# Substitutions in a nanobody against a DUF1858 protein

The target, a DUF1858 domain-containing protein from Candidatus Schekmanbacteria: MPGQINKDMLIGDIIKLYPKAKEIIEKYFWEGCFTCPGINIESLSFGANIHGIDVNKIVNEINSKVKS

The starting nanobody: EVQLVESGGGLVQTGDSLRLSCAASGSGLNIYIAAWFRQAPGKQRELVARVDINGNTRYADFAKVRFTISRDTAKQTVYLQMSSLRPEDTAVYYCAVRTSYGPYWGQGTQVTVSS

A model of the two together, with the target as the first chain:
């Protein structure tokens, strides 16, 4: 089974494992956030915090979508 | 190497204003989002305000009226203007940036508001 993602993984690594996570992250952050090259080397928790978003919501949504 | 240096904190009285600064060192650095966070003793770190590369700002509810975030791109510096300070604003204030080279945090600057 594919592994679950967690808040401490780099966003770039999450997207390598699960390309559809990109849409989910853009929904929570903002459309076009991936124009910043540095987003791929920040943790999901950093990104969620800087956007003022509960990282657990993003983690749960991604993990639910990749399991199905 | 990128370093963030916060300054402008200190001890002030209720109703006072302070301006915090966060200067980023390093050349060729694009700051896509700059933000201020704060953490009071025993509490979780919380977002105060952020500004993106286009100048769009967003504030936590407690900050919307009293605080203003701004940036000077030429100096690679981000500011937080705080007015009408209250004792509950007492916290360590951290700047954080999303850059083309990844995320960076400052060491923090103490703001103490006495009654």
């Amino acid at each position: 089974m594919p592994g679950q993602i967690n808040k401490d993984m780099l966003i770039g690594d999450i997207i390598k494992l699960y390309p559809k996570a990109k849409e989910i992250i853009e929904k929570y952050f903002w459309e076009g956030c991936f124009t910043c090259p540095g987003i791929n080397i920040e943790s999901l928790s950093f990104g969620a915090n800087i956007h003022g978003i509960d990282v657990n919501k993003i983690v749960n949504e991604i993990n639910s979508k990749v399991k199905s | 190497e990128v370093q963030l240096v916060e300054s402008g904190g200190g001890l002030v009285q209720t109703g006072d204003s302070l301006r915090l600064s966060c200067a980023a060192s390093g050349s060729g650095l694009n700051i896509y989002i700059a933000a201020w966070f704060r953490q009071a003793p025993g509490k979780q770190r919380e977002l105060v305000a952020r500004v993106d590369i286009n100048g769009n700002t967003r504030y936590a509810d407690f900050a919307k009226v009293r605080f203003t975030i701004s940036r000077d791109t030429a100096k690679q510096t981000v500011y937080l203007q705080m007015s009408s300070l209250r004792p509950e604003d007492t916290a360590v204030y951290y700047c954080a940036v999303r850059t083309s080279y990844g995320p960076y945090w400052g060491q923090g600057t103490q703001v103490t508001v006495s009654s």

The site is largely helical. The target offers hydrophobic surface at Cys36, Pro37, Phe46 and Ile50, along with acidic Glu42, polar His51 and a loop bearing Trp30. Residues are numbered sequentially along each chain, not by an antibody scheme. All structures and outcomes here are computed predictions, with no binding measured.

## Y32M and S100G

How does Y32M with S100G compare with the starting design, the first incumbent?

It ranks far worse. The binder's Tyr32 in CDR1 rests on target Cys36 and Pro37, while its Ser100 in CDR3 shares a backbone hydrogen bond with target Gly38. The mutant has no reliable pose, so lost ring packing and a looser loop are only possible causes.

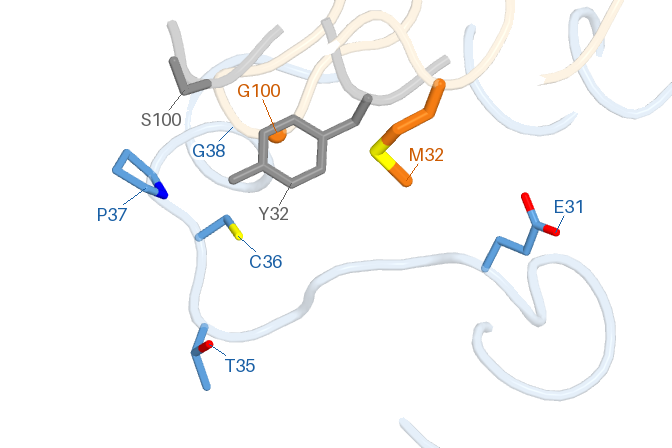
Y32M and S100G, with old side chains gray and new ones orange, near target Cys36, Pro37 and Gly38 in blue. Throughout, dashed lines are the polar contacts of just the one model drawn; some don't hold up in repeat predictions, and the text doesn't count them.

## R98M, G102S and P103F

What do R98M, G102S and P103F do in CDR3?

They bring a large predicted loss. The incumbent's Arg98 lies against target Cys36 and Ile50, forms a salt bridge with Glu42 and hydrogen-bonds to His51. Binder Pro103 meets target Glu42 and Phe46, while binder Gly102 makes little contact. Methionine cannot keep the salt bridge, but the mutant's placement is uncertain and any of the three could contribute.

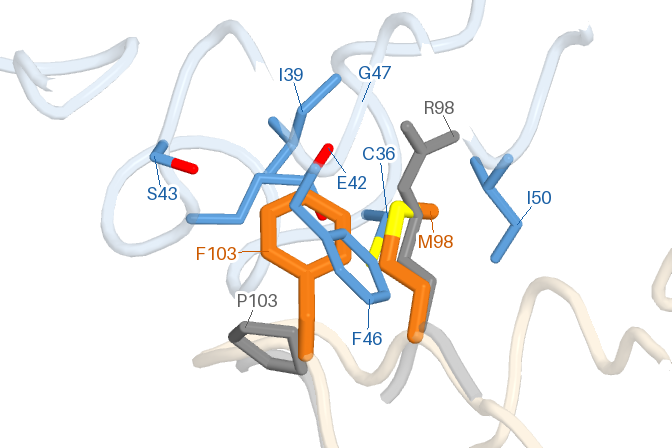
R98M and P103F laid onto the earlier pose, near target Glu42, Phe46 and Ile50.

## R98S

And R98S alone?

Predicted affinity is much lower, and no convincing complex emerges. Serine is short and neutral, so it probably replaces neither arginine's packing nor its charge pairing with target Glu42.

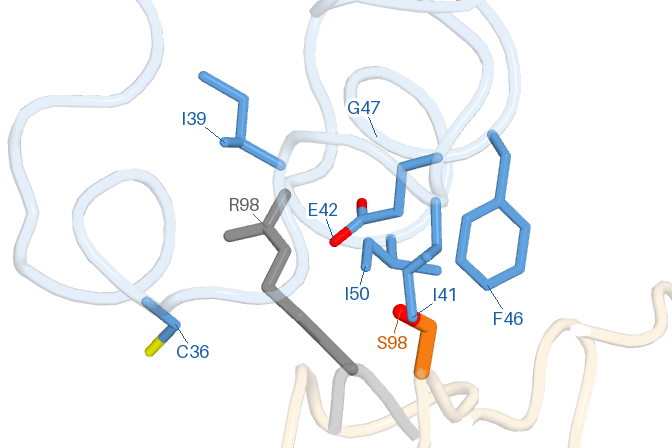
R98S beside target Cys36, Glu42 and Ile50.

## Y32R, I33V and R98N

How do Y32R, I33V and R98N fare together?

The mutant ranks far worse and cannot be placed with confidence. It gives up the ring on target Pro37, shortens the side chain on target Ile50 and removes the charge facing target Glu42. These effects cannot be separated.

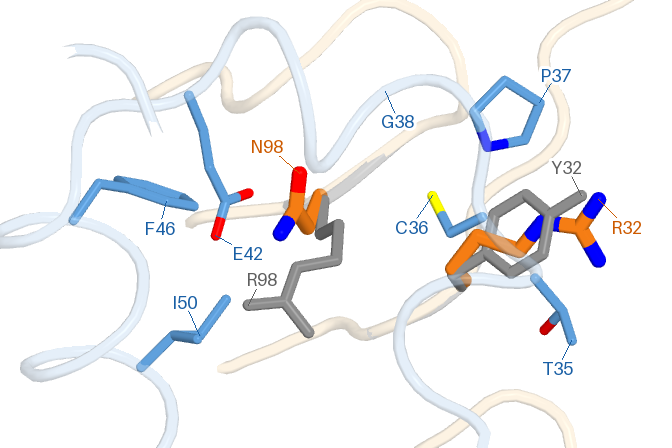
R98N and Y32R overlaid on the earlier pose, with target Pro37, Glu42 and Ile50.

## S100T and P103G

What happens with S100T and P103G?

The ranking is about level, and the incumbent stays. The hydrogen bond to target Gly38 goes, the new glycine only grazes target Glu42 and Phe46, and binder Ala35 loses its packing on target Ile50. New contacts may compensate: binder Arg50 bonds to the backbone of target Ile50, and binder Trp105 meets target Asn49.

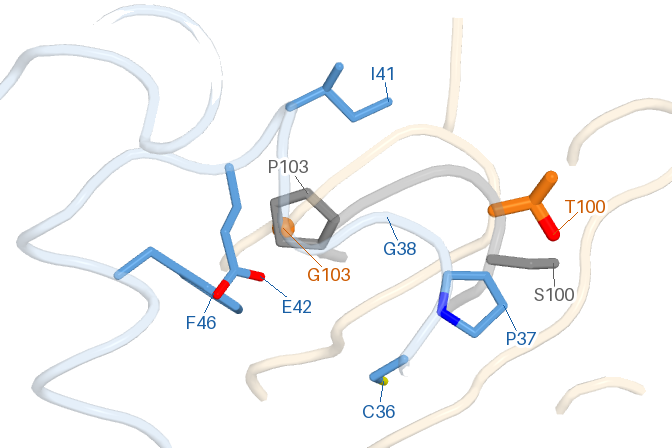
P103G and S100T near target Gly38, Glu42 and Phe46.

## R50Y

What is the effect of R50Y in CDR2?

This mutant is expected to be a weaker binder. The incumbent's Arg50 leans on target His51 and hydrogen-bonds to its backbone. With tyrosine the pose is uncertain; its rigid ring may fit this spot poorly.

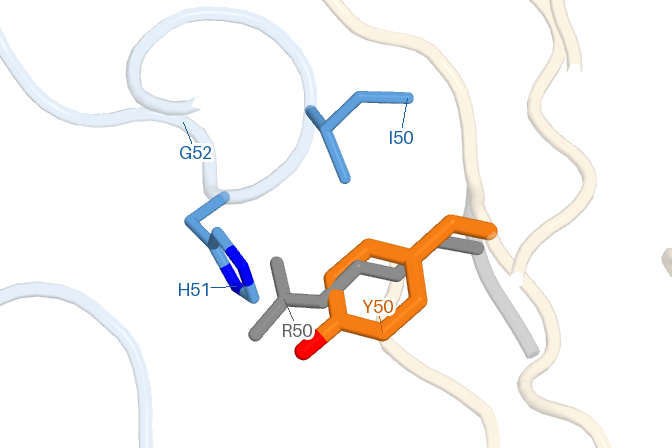
R50Y beside target Ile50, His51 and Gly52.

## Y32N, Y101W and G102Y

Where do Y32N, Y101W and G102Y leave the design?

It ranks far worse, with no dependable pose. The binder's Tyr101 and Gly102 only brush target Gly38 and Ile41. Added bulk there may crowd the loop, while asparagine at binder position 32 offers less surface for target Pro37.

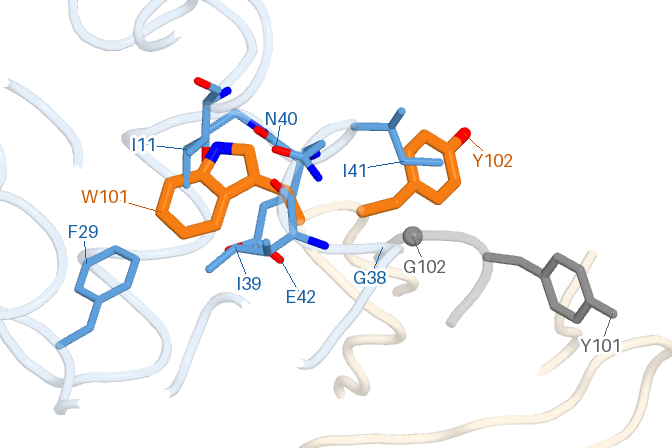
Y101W and G102Y laid onto the earlier pose, near target Gly38 and Ile41.

## Y32V and Y101P

What about Y32V with Y101P?

Predicted affinity is lower, and the binding geometry is unresolved. Valine may not cover target Cys36 and Pro37 as tyrosine does. Binder Tyr101 makes little contact, but proline could distort the backbone beside the bond to target Gly38.

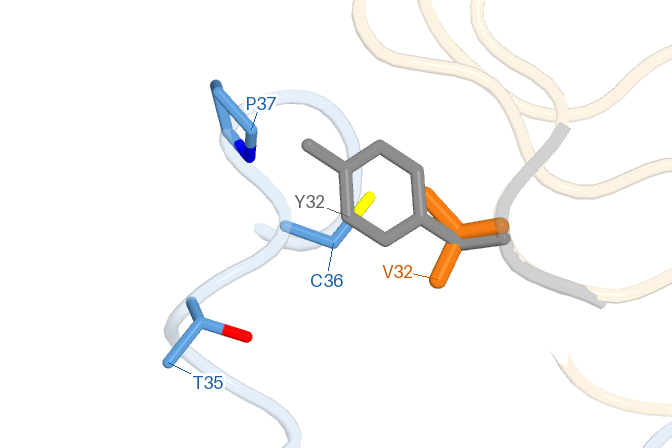
Y32V overlaid on the earlier pose, with target Thr35, Cys36 and Pro37.

## I33G

How does I33G rank by itself?

It ranks worse. The binder's Ile33 makes a hydrophobic contact with target Ile50, and glycine has no side chain to supply it. That is the likely cause, though the mutant yields no trustworthy pose.

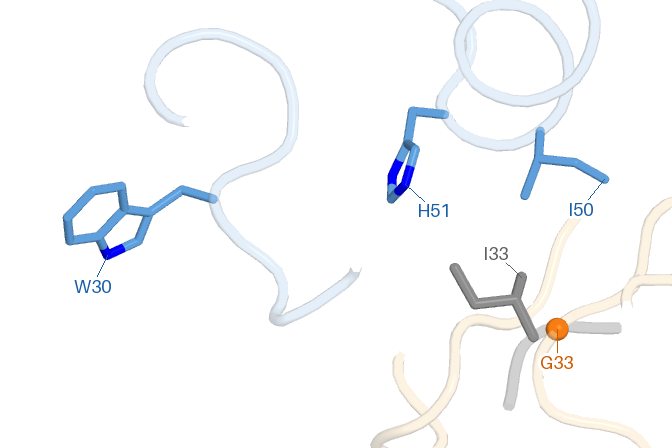
I33G near target Trp30, Ile50 and His51.

## I33E and V97I

What follows from I33E with V97I?

The predicted loss is large, and the mutant's contacts are uncertain. Glutamate would put a charge against hydrophobic target Ile50, which is usually costly. Binder Val97 only skims target Phe46 and Ile50, but enlarging it may also matter.

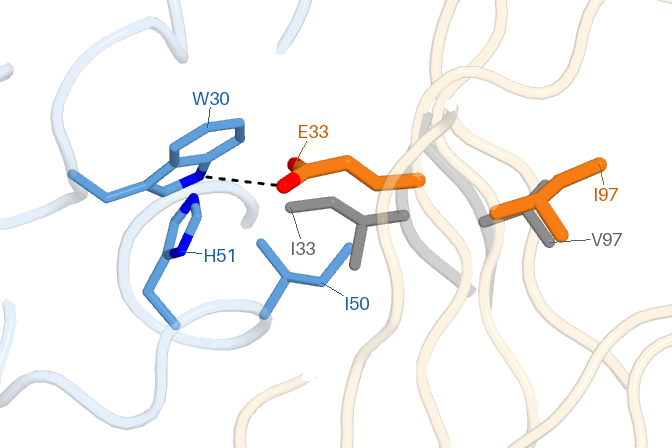
I33E and V97I with target Trp30, Ile50 and His51.

## N56R

What does N56R do in CDR2?

It ranks better and becomes the incumbent. The binder's Asn56 has no steady contact, whereas the longer arginine just reaches target Trp30. Arginine can pair favorably with an aromatic ring, although so light a touch is a tentative explanation.

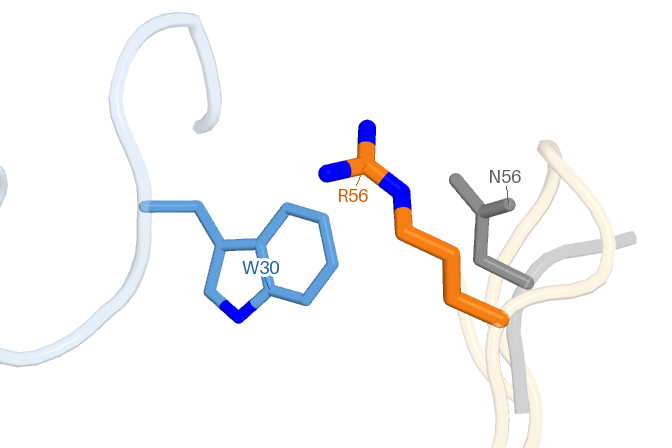
N56R beside target Trp30.

## R98Y

With Arg56 in place, how does R98Y fare?

The mutant is expected to be a much weaker binder. The incumbent's Arg98 sits among target Cys36, Ile39, Ile50 and His51 while pairing with Glu42. Tyrosine gives no settled pose, suggesting that bulk cannot stand in for a flexible, positive side chain.

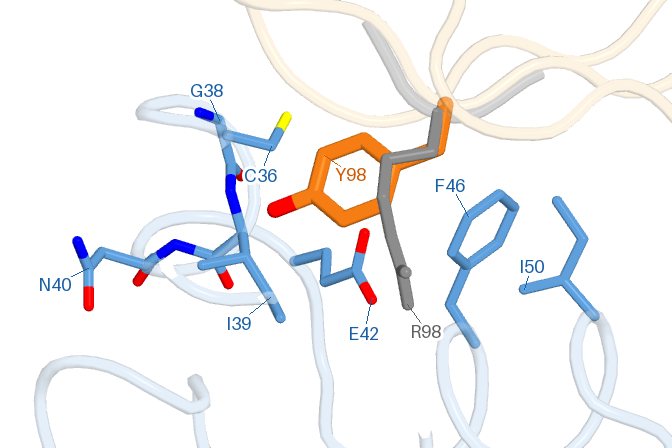
R98Y laid onto the earlier pose, among target Cys36, Ile39, Glu42 and Ile50.

## R98Y and P103S

What if R98Y comes with P103S?

The pair ranks far worse and cannot be reliably positioned. Besides the charge facing target Glu42, it removes the proline against target Phe46. R98Y already brings a large predicted loss alone, so little can be learned about the serine.

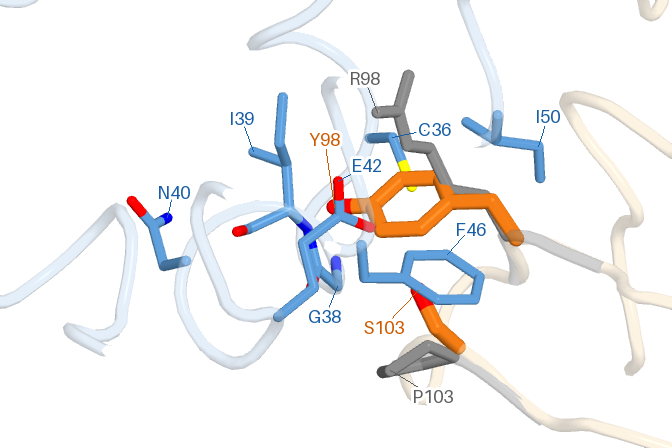
R98Y and P103S overlaid on the earlier pose, near target Glu42 and Phe46.

## T99S and S100N

How do T99S and S100N compare with the incumbent?

They give a large predicted gain and are carried forward. The contacts do not explain it. Before and after, binder residue 99 lightly touches target Cys36 and Gly38, and binder residue 100 rests on target Pro37 and shares a backbone hydrogen bond with Gly38. A subtle effect on loop shape is possible.

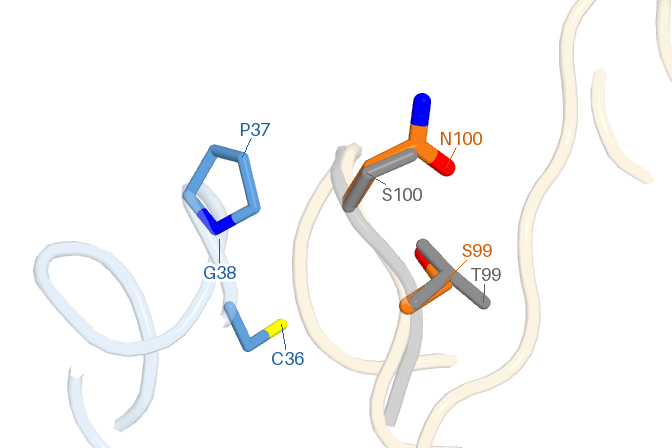
S100N and T99S beside target Cys36, Pro37 and Gly38.

## Y32W and G102L

What comes of Y32W with G102L?

Predicted affinity is far lower, with no clear binding arrangement. Tryptophan may be too large for tyrosine's place on target Cys36 and Pro37, or leucine may disturb CDR3 near target Gly38 and Ile41.

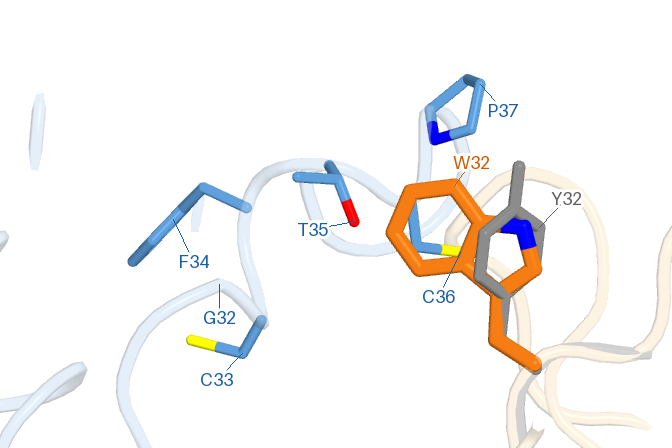
Y32W laid onto the earlier pose, near target Cys36 and Pro37.

## A35S, R50S and T57V

How does the combination of A35S, R50S and T57V rank?

It ranks better and becomes the incumbent. Binder Ser50 hydrogen-bonds to the backbone of target Ile50, and binder Arg58 takes over the bond to the backbone of target His51. The binder's Asp52 and Arg56 now press against target Trp30, which its Val57 brushes. Meanwhile, binder Ser35 hardly meets target Ile50, and binder Arg98 stops packing against target His51. A smaller residue 50 may let CDR2 settle closer, but no substitution is isolated.

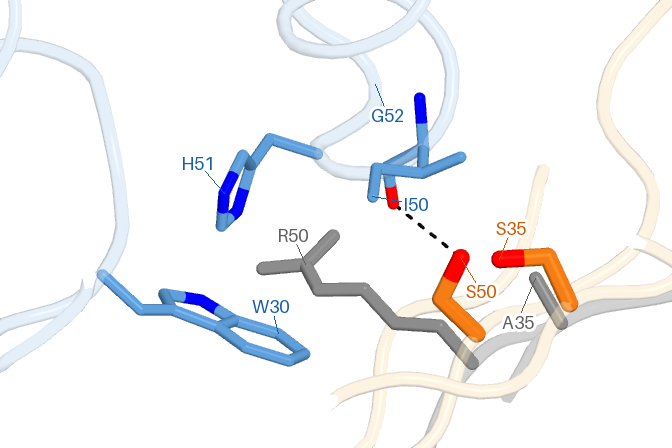
R50S and A35S near target Trp30, Ile50 and His51.

## S35A, V57T and S99T

What happens when S35A, V57T and S99T restore three starting residues?

The result is a predicted loss, so the incumbent stays. Binder Ala35 and Arg98 regain packing on target Ile50 and His51 respectively, but binder Phe37 loses its packing on Ile50. The light contacts of binder residues 57 and 99 are unchanged. At least one of Ser35, Val57 and Ser99 seems to help, though the contacts do not show which.

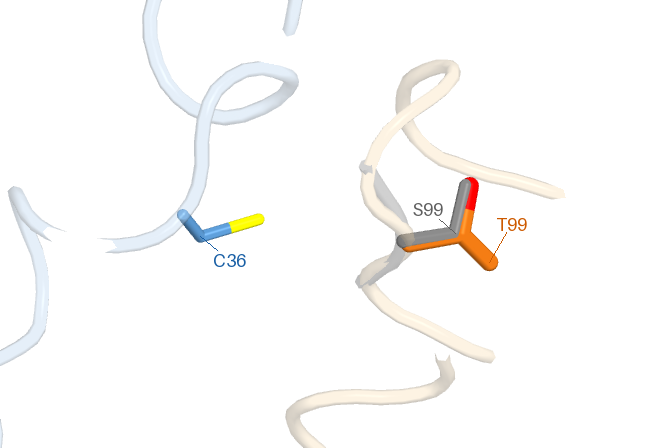
S99T beside target Cys36.

## The final design

The best design carries A35S, R50S, N56R, T57V, T99S and S100N. It ranks far better than the start, and its interface is confidently predicted.

Its sequence: EVQLVESGGGLVQTGDSLRLSCAASGSGLNIYIASWFRQAPGKQRELVASVDINGRVRYADFAKVRFTISRDTAKQTVYLQMSSLRPEDTAVYYCAVRSNYGPYWGQGTQVTVSS

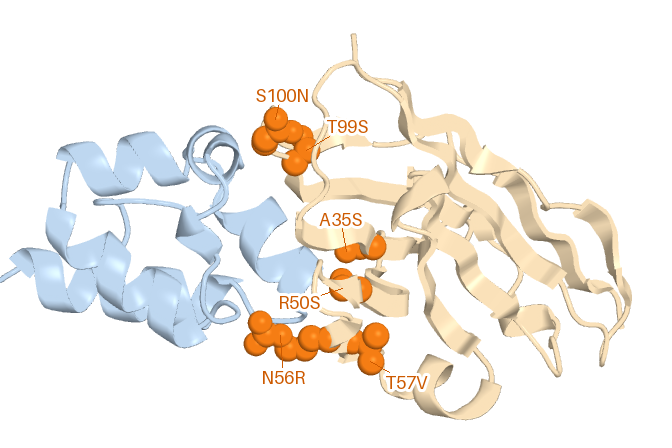
The final complex, with the target pale blue, the binder pale orange and side chains that differ from the start as orange spheres.

## What does this target want from a binder?

The predictions most clearly favor arginine at binder position 98, whose long chain lies on hydrophobic surface while its tip engages target Glu42 and His51. They also favor hydrophobic Ile33 against target Ile50 and Trp30. Binder Tyr32 on target Cys36 and Pro37 looks worth keeping, though it is never changed alone. The binder's Ala96, Pro103 and Trp105 cover target Phe46, and its Phe37 meets target Asn49 and Ile50.

Around this core, the predictions favor binder Arg56 reaching target Trp30, the small polar pair Ser99 and Asn100, and Ser50 together with Ser35 and Val57. They disfavor serine or tyrosine at 98, glycine at 33 and tyrosine at 50. A charge at 33 or a replacement for Gly102 also calls for caution, although that evidence comes only from combined substitutions.